Side-chain swaps in a minibinder against HPr

The target was the phosphocarrier protein HPr from Eubacterium.

Target sequence: MKSFKHNIKDELGLHARPASVLATEAKKYSSKITVTANDKTVDGASMIGLMTMALKHGQEITINIEGDDEDNAYAGLQALCQESV

Starting binder sequence: SAFERRRRAVLEYVERVKAAVRQMIEYVREMPVLPGLRRRRERLVRQLQGMLRRVDRLVREVGDPDELLRLVEAEAKAMNAAGDAFLEAVANQ

All structures and outcomes below were computed rather than measured, with each effect inferred by comparing predicted interfaces.

The first variant, Y27Q, replaced a tyrosine in the binder's first helix that lay against target Ala16, Arg17, Ser20 and Met47. Predicted binding deteriorated sharply versus the baseline, the best design so far, which at this point was the starting binder. Gln27 formed a hydrogen bond to target Ser20 but lost the packing. A slender amide probably could not cover this helical patch as a broad aromatic ring did.

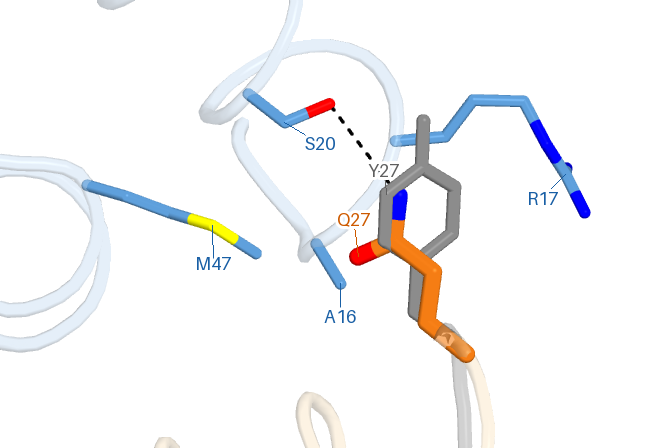
Y27Q beside target Ala16, Arg17, Ser20 and Met47, with the old side chain in gray, the new one in orange and target residues in blue. Here and below, any dashes link polar atoms that lie close in one sampled model; the description keeps to bonds found in a majority of the models.

V17P changed a first-helix valine that only grazed target Ile48 and Thr52. This variant was predicted to bind more weakly than the baseline. Pro17 kept a faint contact with Thr52, while binder Tyr27 lost its packing against target Arg17. Proline lacks a backbone amide hydrogen and may have distorted the helix.

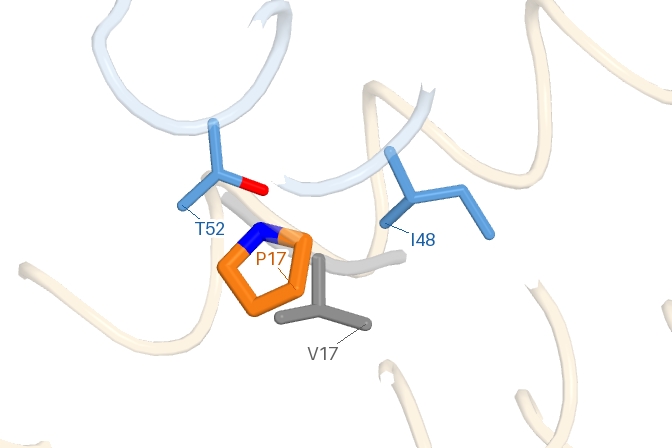
V17P near target Ile48 and Thr52.

N80V altered the binder's third helix, where Asn80 packed against target Ser46 and Ile48 and hydrogen-bonded to Ser46 and the backbone of Met47 and Ile48. The variant fell far short of the baseline in the predictions, and no reliable bound arrangement emerged. Valine's side chain cannot form hydrogen bonds, so it likely left this junction of a target loop and helix without a polar partner.

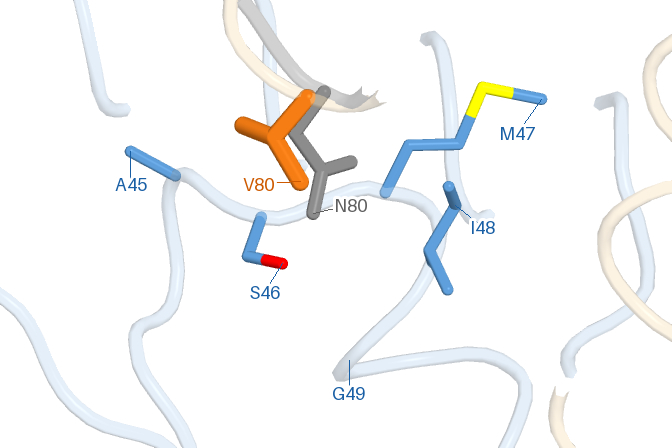
N80V, laid onto the baseline's pose, near target Ser46, Met47 and Ile48.

M79Y replaced the neighbouring binder methionine, which made only marginal contact with target Ile48. The model estimated that this swap greatly diminished binding, and it could not place the binder with confidence. So light an original contact did not explain the loss, although a rigid ring may have fitted poorly where a flexible chain had sat.

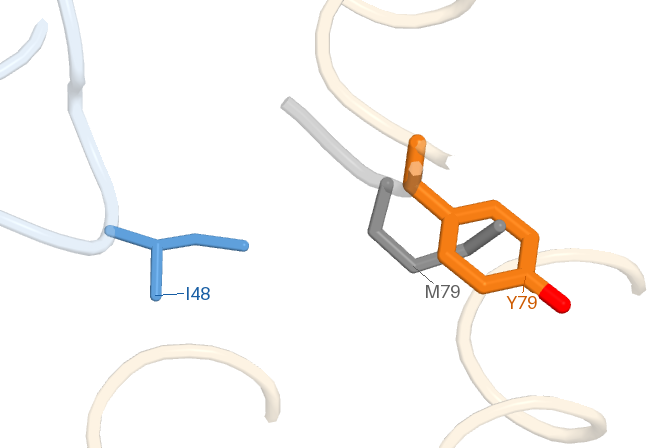
M79Y, laid onto the baseline's pose, near target Ile48.

V21I+L87S changed binder Val21, which brushed target Ile48, and third-helix Leu87, which brushed target Ser20 and Thr24. The predicted result was a severely impaired binder, with no dependable docking position. Extra bulk at position 21 or the loss of a hydrophobic side chain at 87 could have disturbed the binder's packing, but the effects could not be separated.

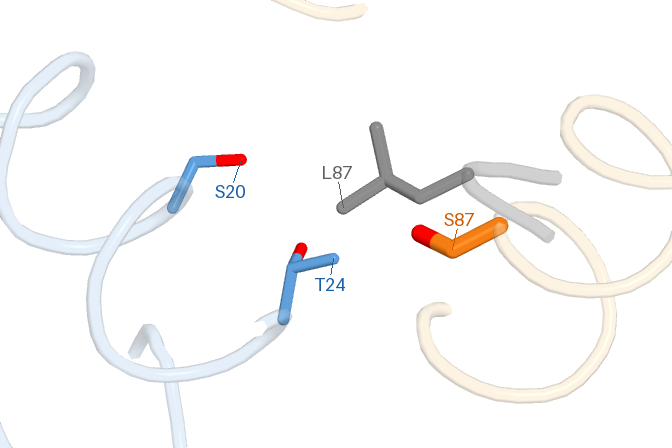
The L87S swap of this pair, near target Ser20 and Thr24.

M24L exchanged a first-helix methionine that rested on target Met47 and Ile48. Predicted binding held about steady, and the baseline was retained. Leu24 touched both residues only lightly. Binder Tyr27 lost its packing on target Ser20 and Met47, while binder Leu87 settled against Met47. The hydrophobic contacts appeared to have been redistributed at little net cost.

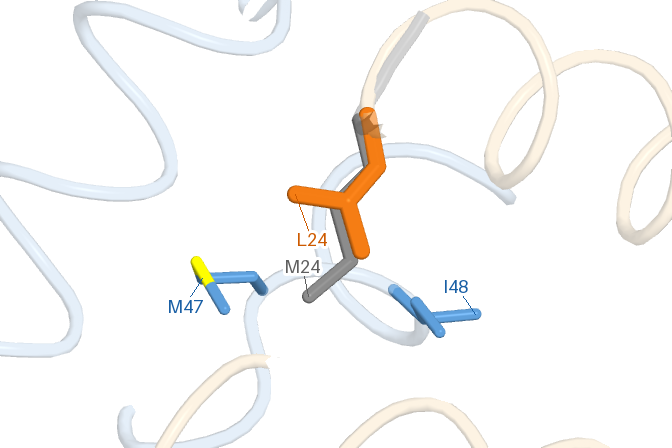
M24L beside target Met47 and Ile48.

D84W replaced a third-helix aspartate that packed against target Lys27 and formed a salt bridge with it. This variant was expected to bind far more weakly than the baseline. Trp84 spread over target Ala23, Thr24, Lys27 and Met47 and hydrogen-bonded to the backbone of Ala45, and binder Leu87 reached Met47. However, the salt bridge disappeared, as did the hydrogen bond from binder Asn80 to target Ser46. Binder Gln23 and Tyr27 also came away from target Met51 and Met47, respectively. The added surface apparently could not repay the interactions it displaced.

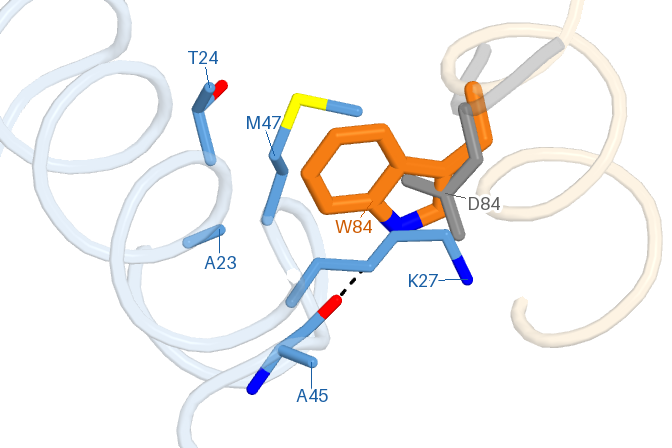
D84W among target Ala23, Thr24, Lys27, Ala45 and Met47.

N80A shortened the binder asparagine that hydrogen-bonded to target Ser46 and the backbone of Met47 and Ile48. The variant underperformed the baseline by a wide predicted margin. Ala80 kept only the packing against Ile48, and binder Tyr13 lost its packing on target Thr52. Since a small side chain fared poorly as well, missing hydrogen bonds were a likelier cause at this position than crowding.

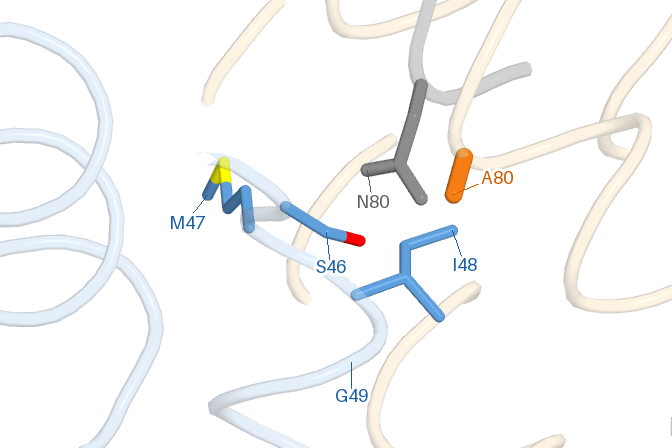
N80A near target Ser46, Met47 and Ile48.

Q23E placed a negative charge in the binder's first helix, where Gln23 leaned on target Met51. The model estimated little change in binding, so the baseline stood. Glu23 kept that contact, added packing against target His15 and Ala16, and hydrogen-bonded to the Ala16 backbone. The cost of partly burying a charge may have offset these additions.

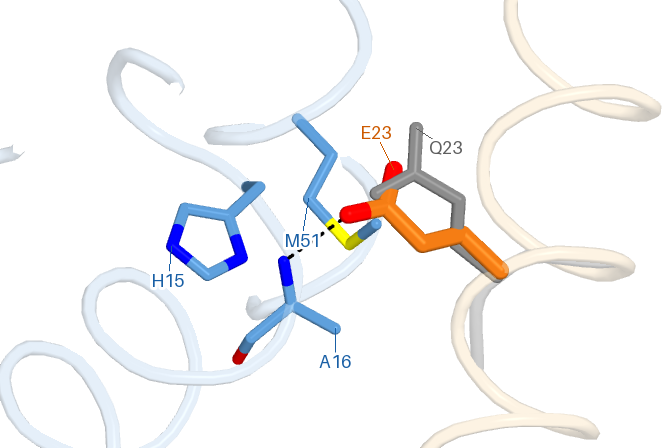
Q23E beside target His15, Ala16 and Met51.

Y13V+N80I replaced first-helix Tyr13, which packed on target Thr52, together with Asn80, the binder's hydrogen-bonding partner for target Ser46, Met47 and Ile48. The predictions indicated a badly impaired binder, and its position on the target was uncertain. The result was consistent with the other nonpolar swaps at position 80, although a contribution from Y13V could not be excluded.

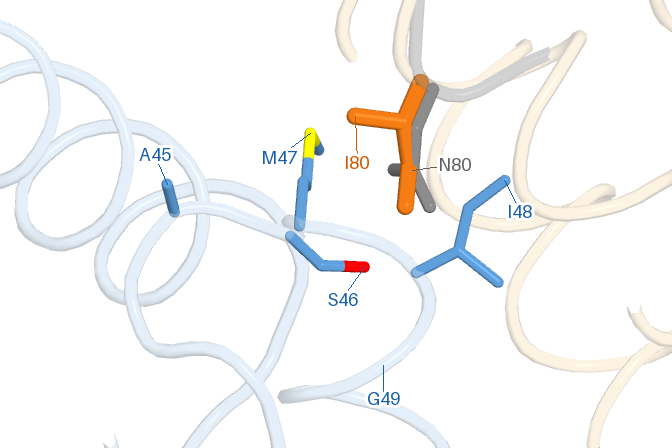
The N80I swap of this pair, laid onto the baseline's pose, near target Ser46, Met47 and Ile48.

R16Y changed a first-helix arginine that packed on target Thr52 and hydrogen-bonded to its backbone, while lying near the like charge of target Lys40. Predicted binding dropped steeply from the baseline, and no convincing complex was obtained. Any relief of charge repulsion was seemingly outweighed, perhaps because the stiff ring could not reproduce the flexible arginine's approach to the backbone.

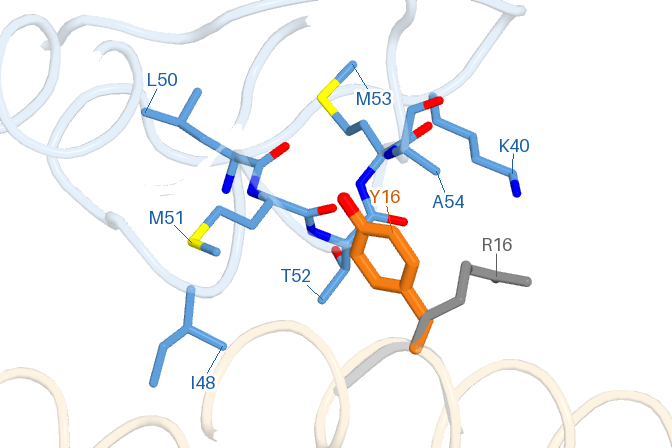
R16Y, laid onto the baseline's pose, near target Lys40, Met51, Thr52 and Ala54.

R16T put a short polar residue in place of the same binder arginine, which had bridged to the backbone of target Thr52. This variant was predicted to bind more weakly than the baseline. Thr16 still packed on Thr52 and removed the like-charge pairing with target Lys40, but the hydrogen bond was gone. Both swaps suggested that arginine's reach was worth more than its charge cost.

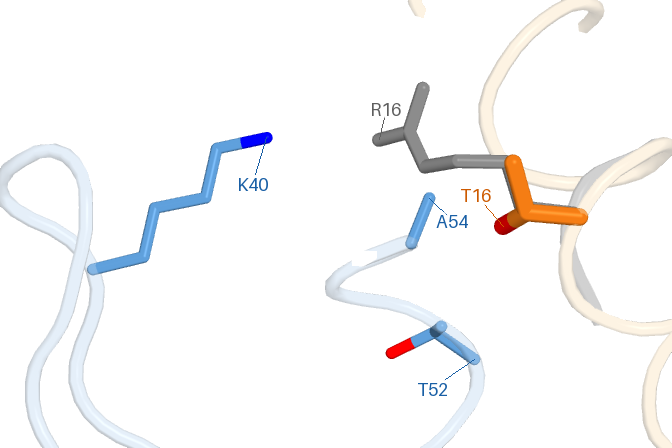
R16T near target Lys40, Thr52 and Ala54.

V17A+M24F altered binder Val17, in slight contact with target Ile48 and Thr52, and binder Met24, packed against target Met47 and Ile48. The variant trailed the baseline in predicted binding. Ala17 merely skimmed Thr52 and Phe24 packed only on Met47, so neither reached Ile48. Binder Tyr27 and Leu87 changed contacts as they had in the neutral M24L variant. Reduced coverage of target Ile48 was therefore a plausible cause, though neither swap was tested alone.

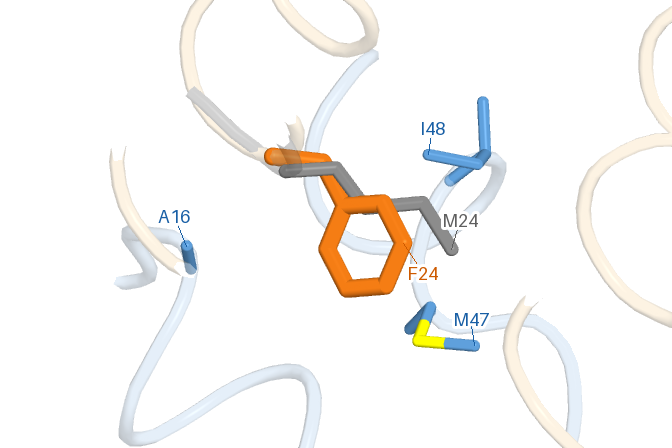
The M24F swap of this pair, near target Ala16, Met47 and Ile48.

A76S+N80E changed third-helix Ala76, which grazed target Ile48, and Asn80, with its hydrogen bonds to target Ser46 and the backbone of Met47 and Ile48. The model estimated that the pair boosted binding, and the variant became the baseline. Ser76 still only grazed Ile48. Glu80 preserved the hydrogen bonds and packed against Ser46 and Met47. A carboxylate is well suited to the exposed backbone amides at the start of a helix, which offered a likely explanation, but the gain could be assigned only to the pair.

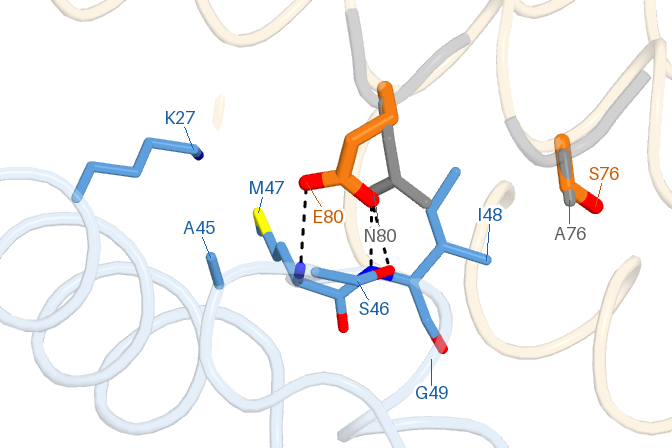
A76S+N80E near target Lys27, Ser46, Met47 and Ile48.

G83K added a side chain at a third-helix position where glycine had made no consistent contact with the target. The predicted result was an improved binder, which was carried forward as the baseline. Lys83 packed against target Met47, despite lying near the like charge of target Lys27, and binder Ala20 and Val21 gained packing on target Ile48. The lysine's hydrocarbon stem probably filled an open space, and replacing glycine may also have steadied the helix.

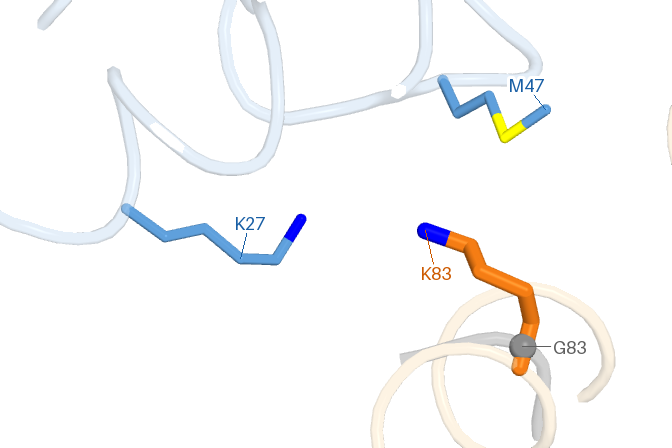
G83K beside target Lys27 and Met47.

Y13H+L34G replaced binder Tyr13, by then only lightly touching target Thr52, and Leu34, a binder loop residue with no persistent target contact. Predicted binding stayed about level, and neither swap was kept. His13 packed on Thr52, while Gly34 remained clear of the target. Binder Val17 and Glu80 gained packing on target Ile48 as Val21 lost it, and binder Lys83 no longer lay close to target Lys27. These shifts may have roughly cancelled.

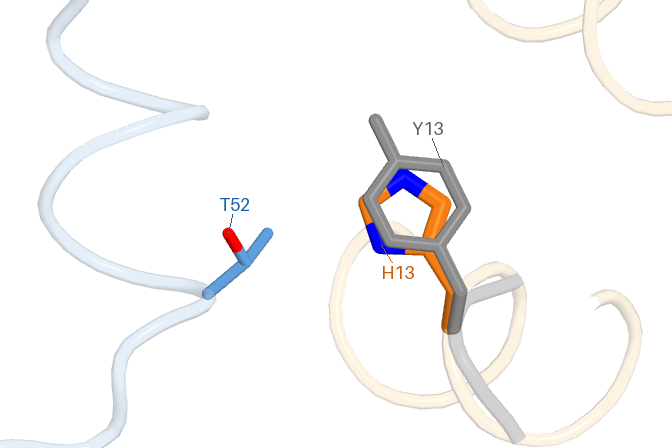
The Y13H swap of this pair, beside target Thr52.

A20G+K83L changed first-helix Ala20, which sat against target Ile48 and Met51, and Lys83, which packed on target Met47 near Lys27. This variant was predicted to bind much more weakly than the baseline. Gly20 retained only a trace of contact with Met51, and Leu83 made no lasting target contact. Binder Met24 and Leu87 picked up target Met51 and Met47, respectively, but binder Val21 left Ile48 and Tyr27 left Met47. Lost packing and a glycine-loosened helix could both have contributed, and the swaps were not separated.

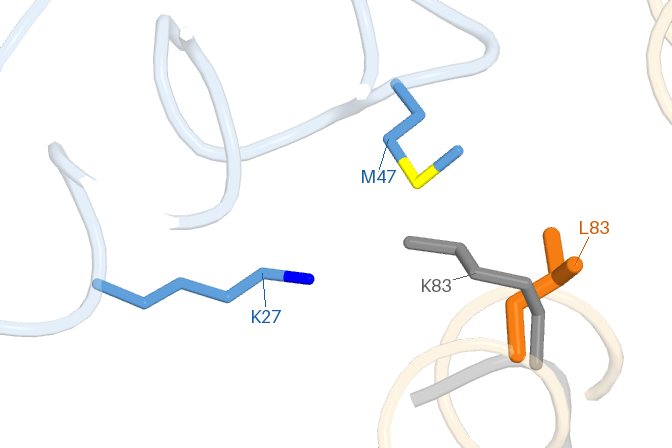
The K83L swap of this pair, near target Lys27 and Met47.

The best design overall carried A76S+N80E+G83K. It had a confidently modelled interface and was predicted to bind far better than the starting binder.

Final binder sequence: SAFERRRRAVLEYVERVKAAVRQMIEYVREMPVLPGLRRRRERLVRQLQGMLRRVDRLVREVGDPDELLRLVEAESKAMEAAKDAFLEAVANQ

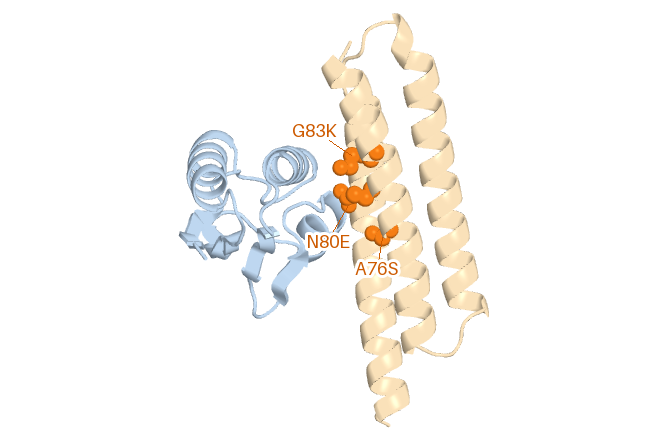
The whole final complex, with the target in pale blue, the binder in pale orange and side chains that differ from the start as orange spheres.

Overall, the predictions favored a binder that combined polar anchors with close packing over target Met47, Ile48 and Met51. Binder position 80 called for a hydrogen-bond acceptor facing target Ser46 and the backbone of Met47 and Ile48, with glutamate, accompanied by Ser76, the best option tried. An acidic residue at binder position 84 suited target Lys27, and a long hydrogen-bond donor at position 16 suited the backbone of target Thr52. The favored packing came from an aromatic ring at binder position 27 over target Ala16, Arg17, Ser20 and Met47, methionine or leucine at 24, and a long lysine at 83, supported by Ala20 and Val21. Binder position 23 accepted either glutamine or glutamate.

The predictions disfavored nonpolar residues at binder position 80, proline at 17, and bulky rings at 16, 79 and 84. They also gave no support to removing Arg16 or Lys83 merely to avoid a nearby like charge, or to adding contact surface at the expense of the polar anchors.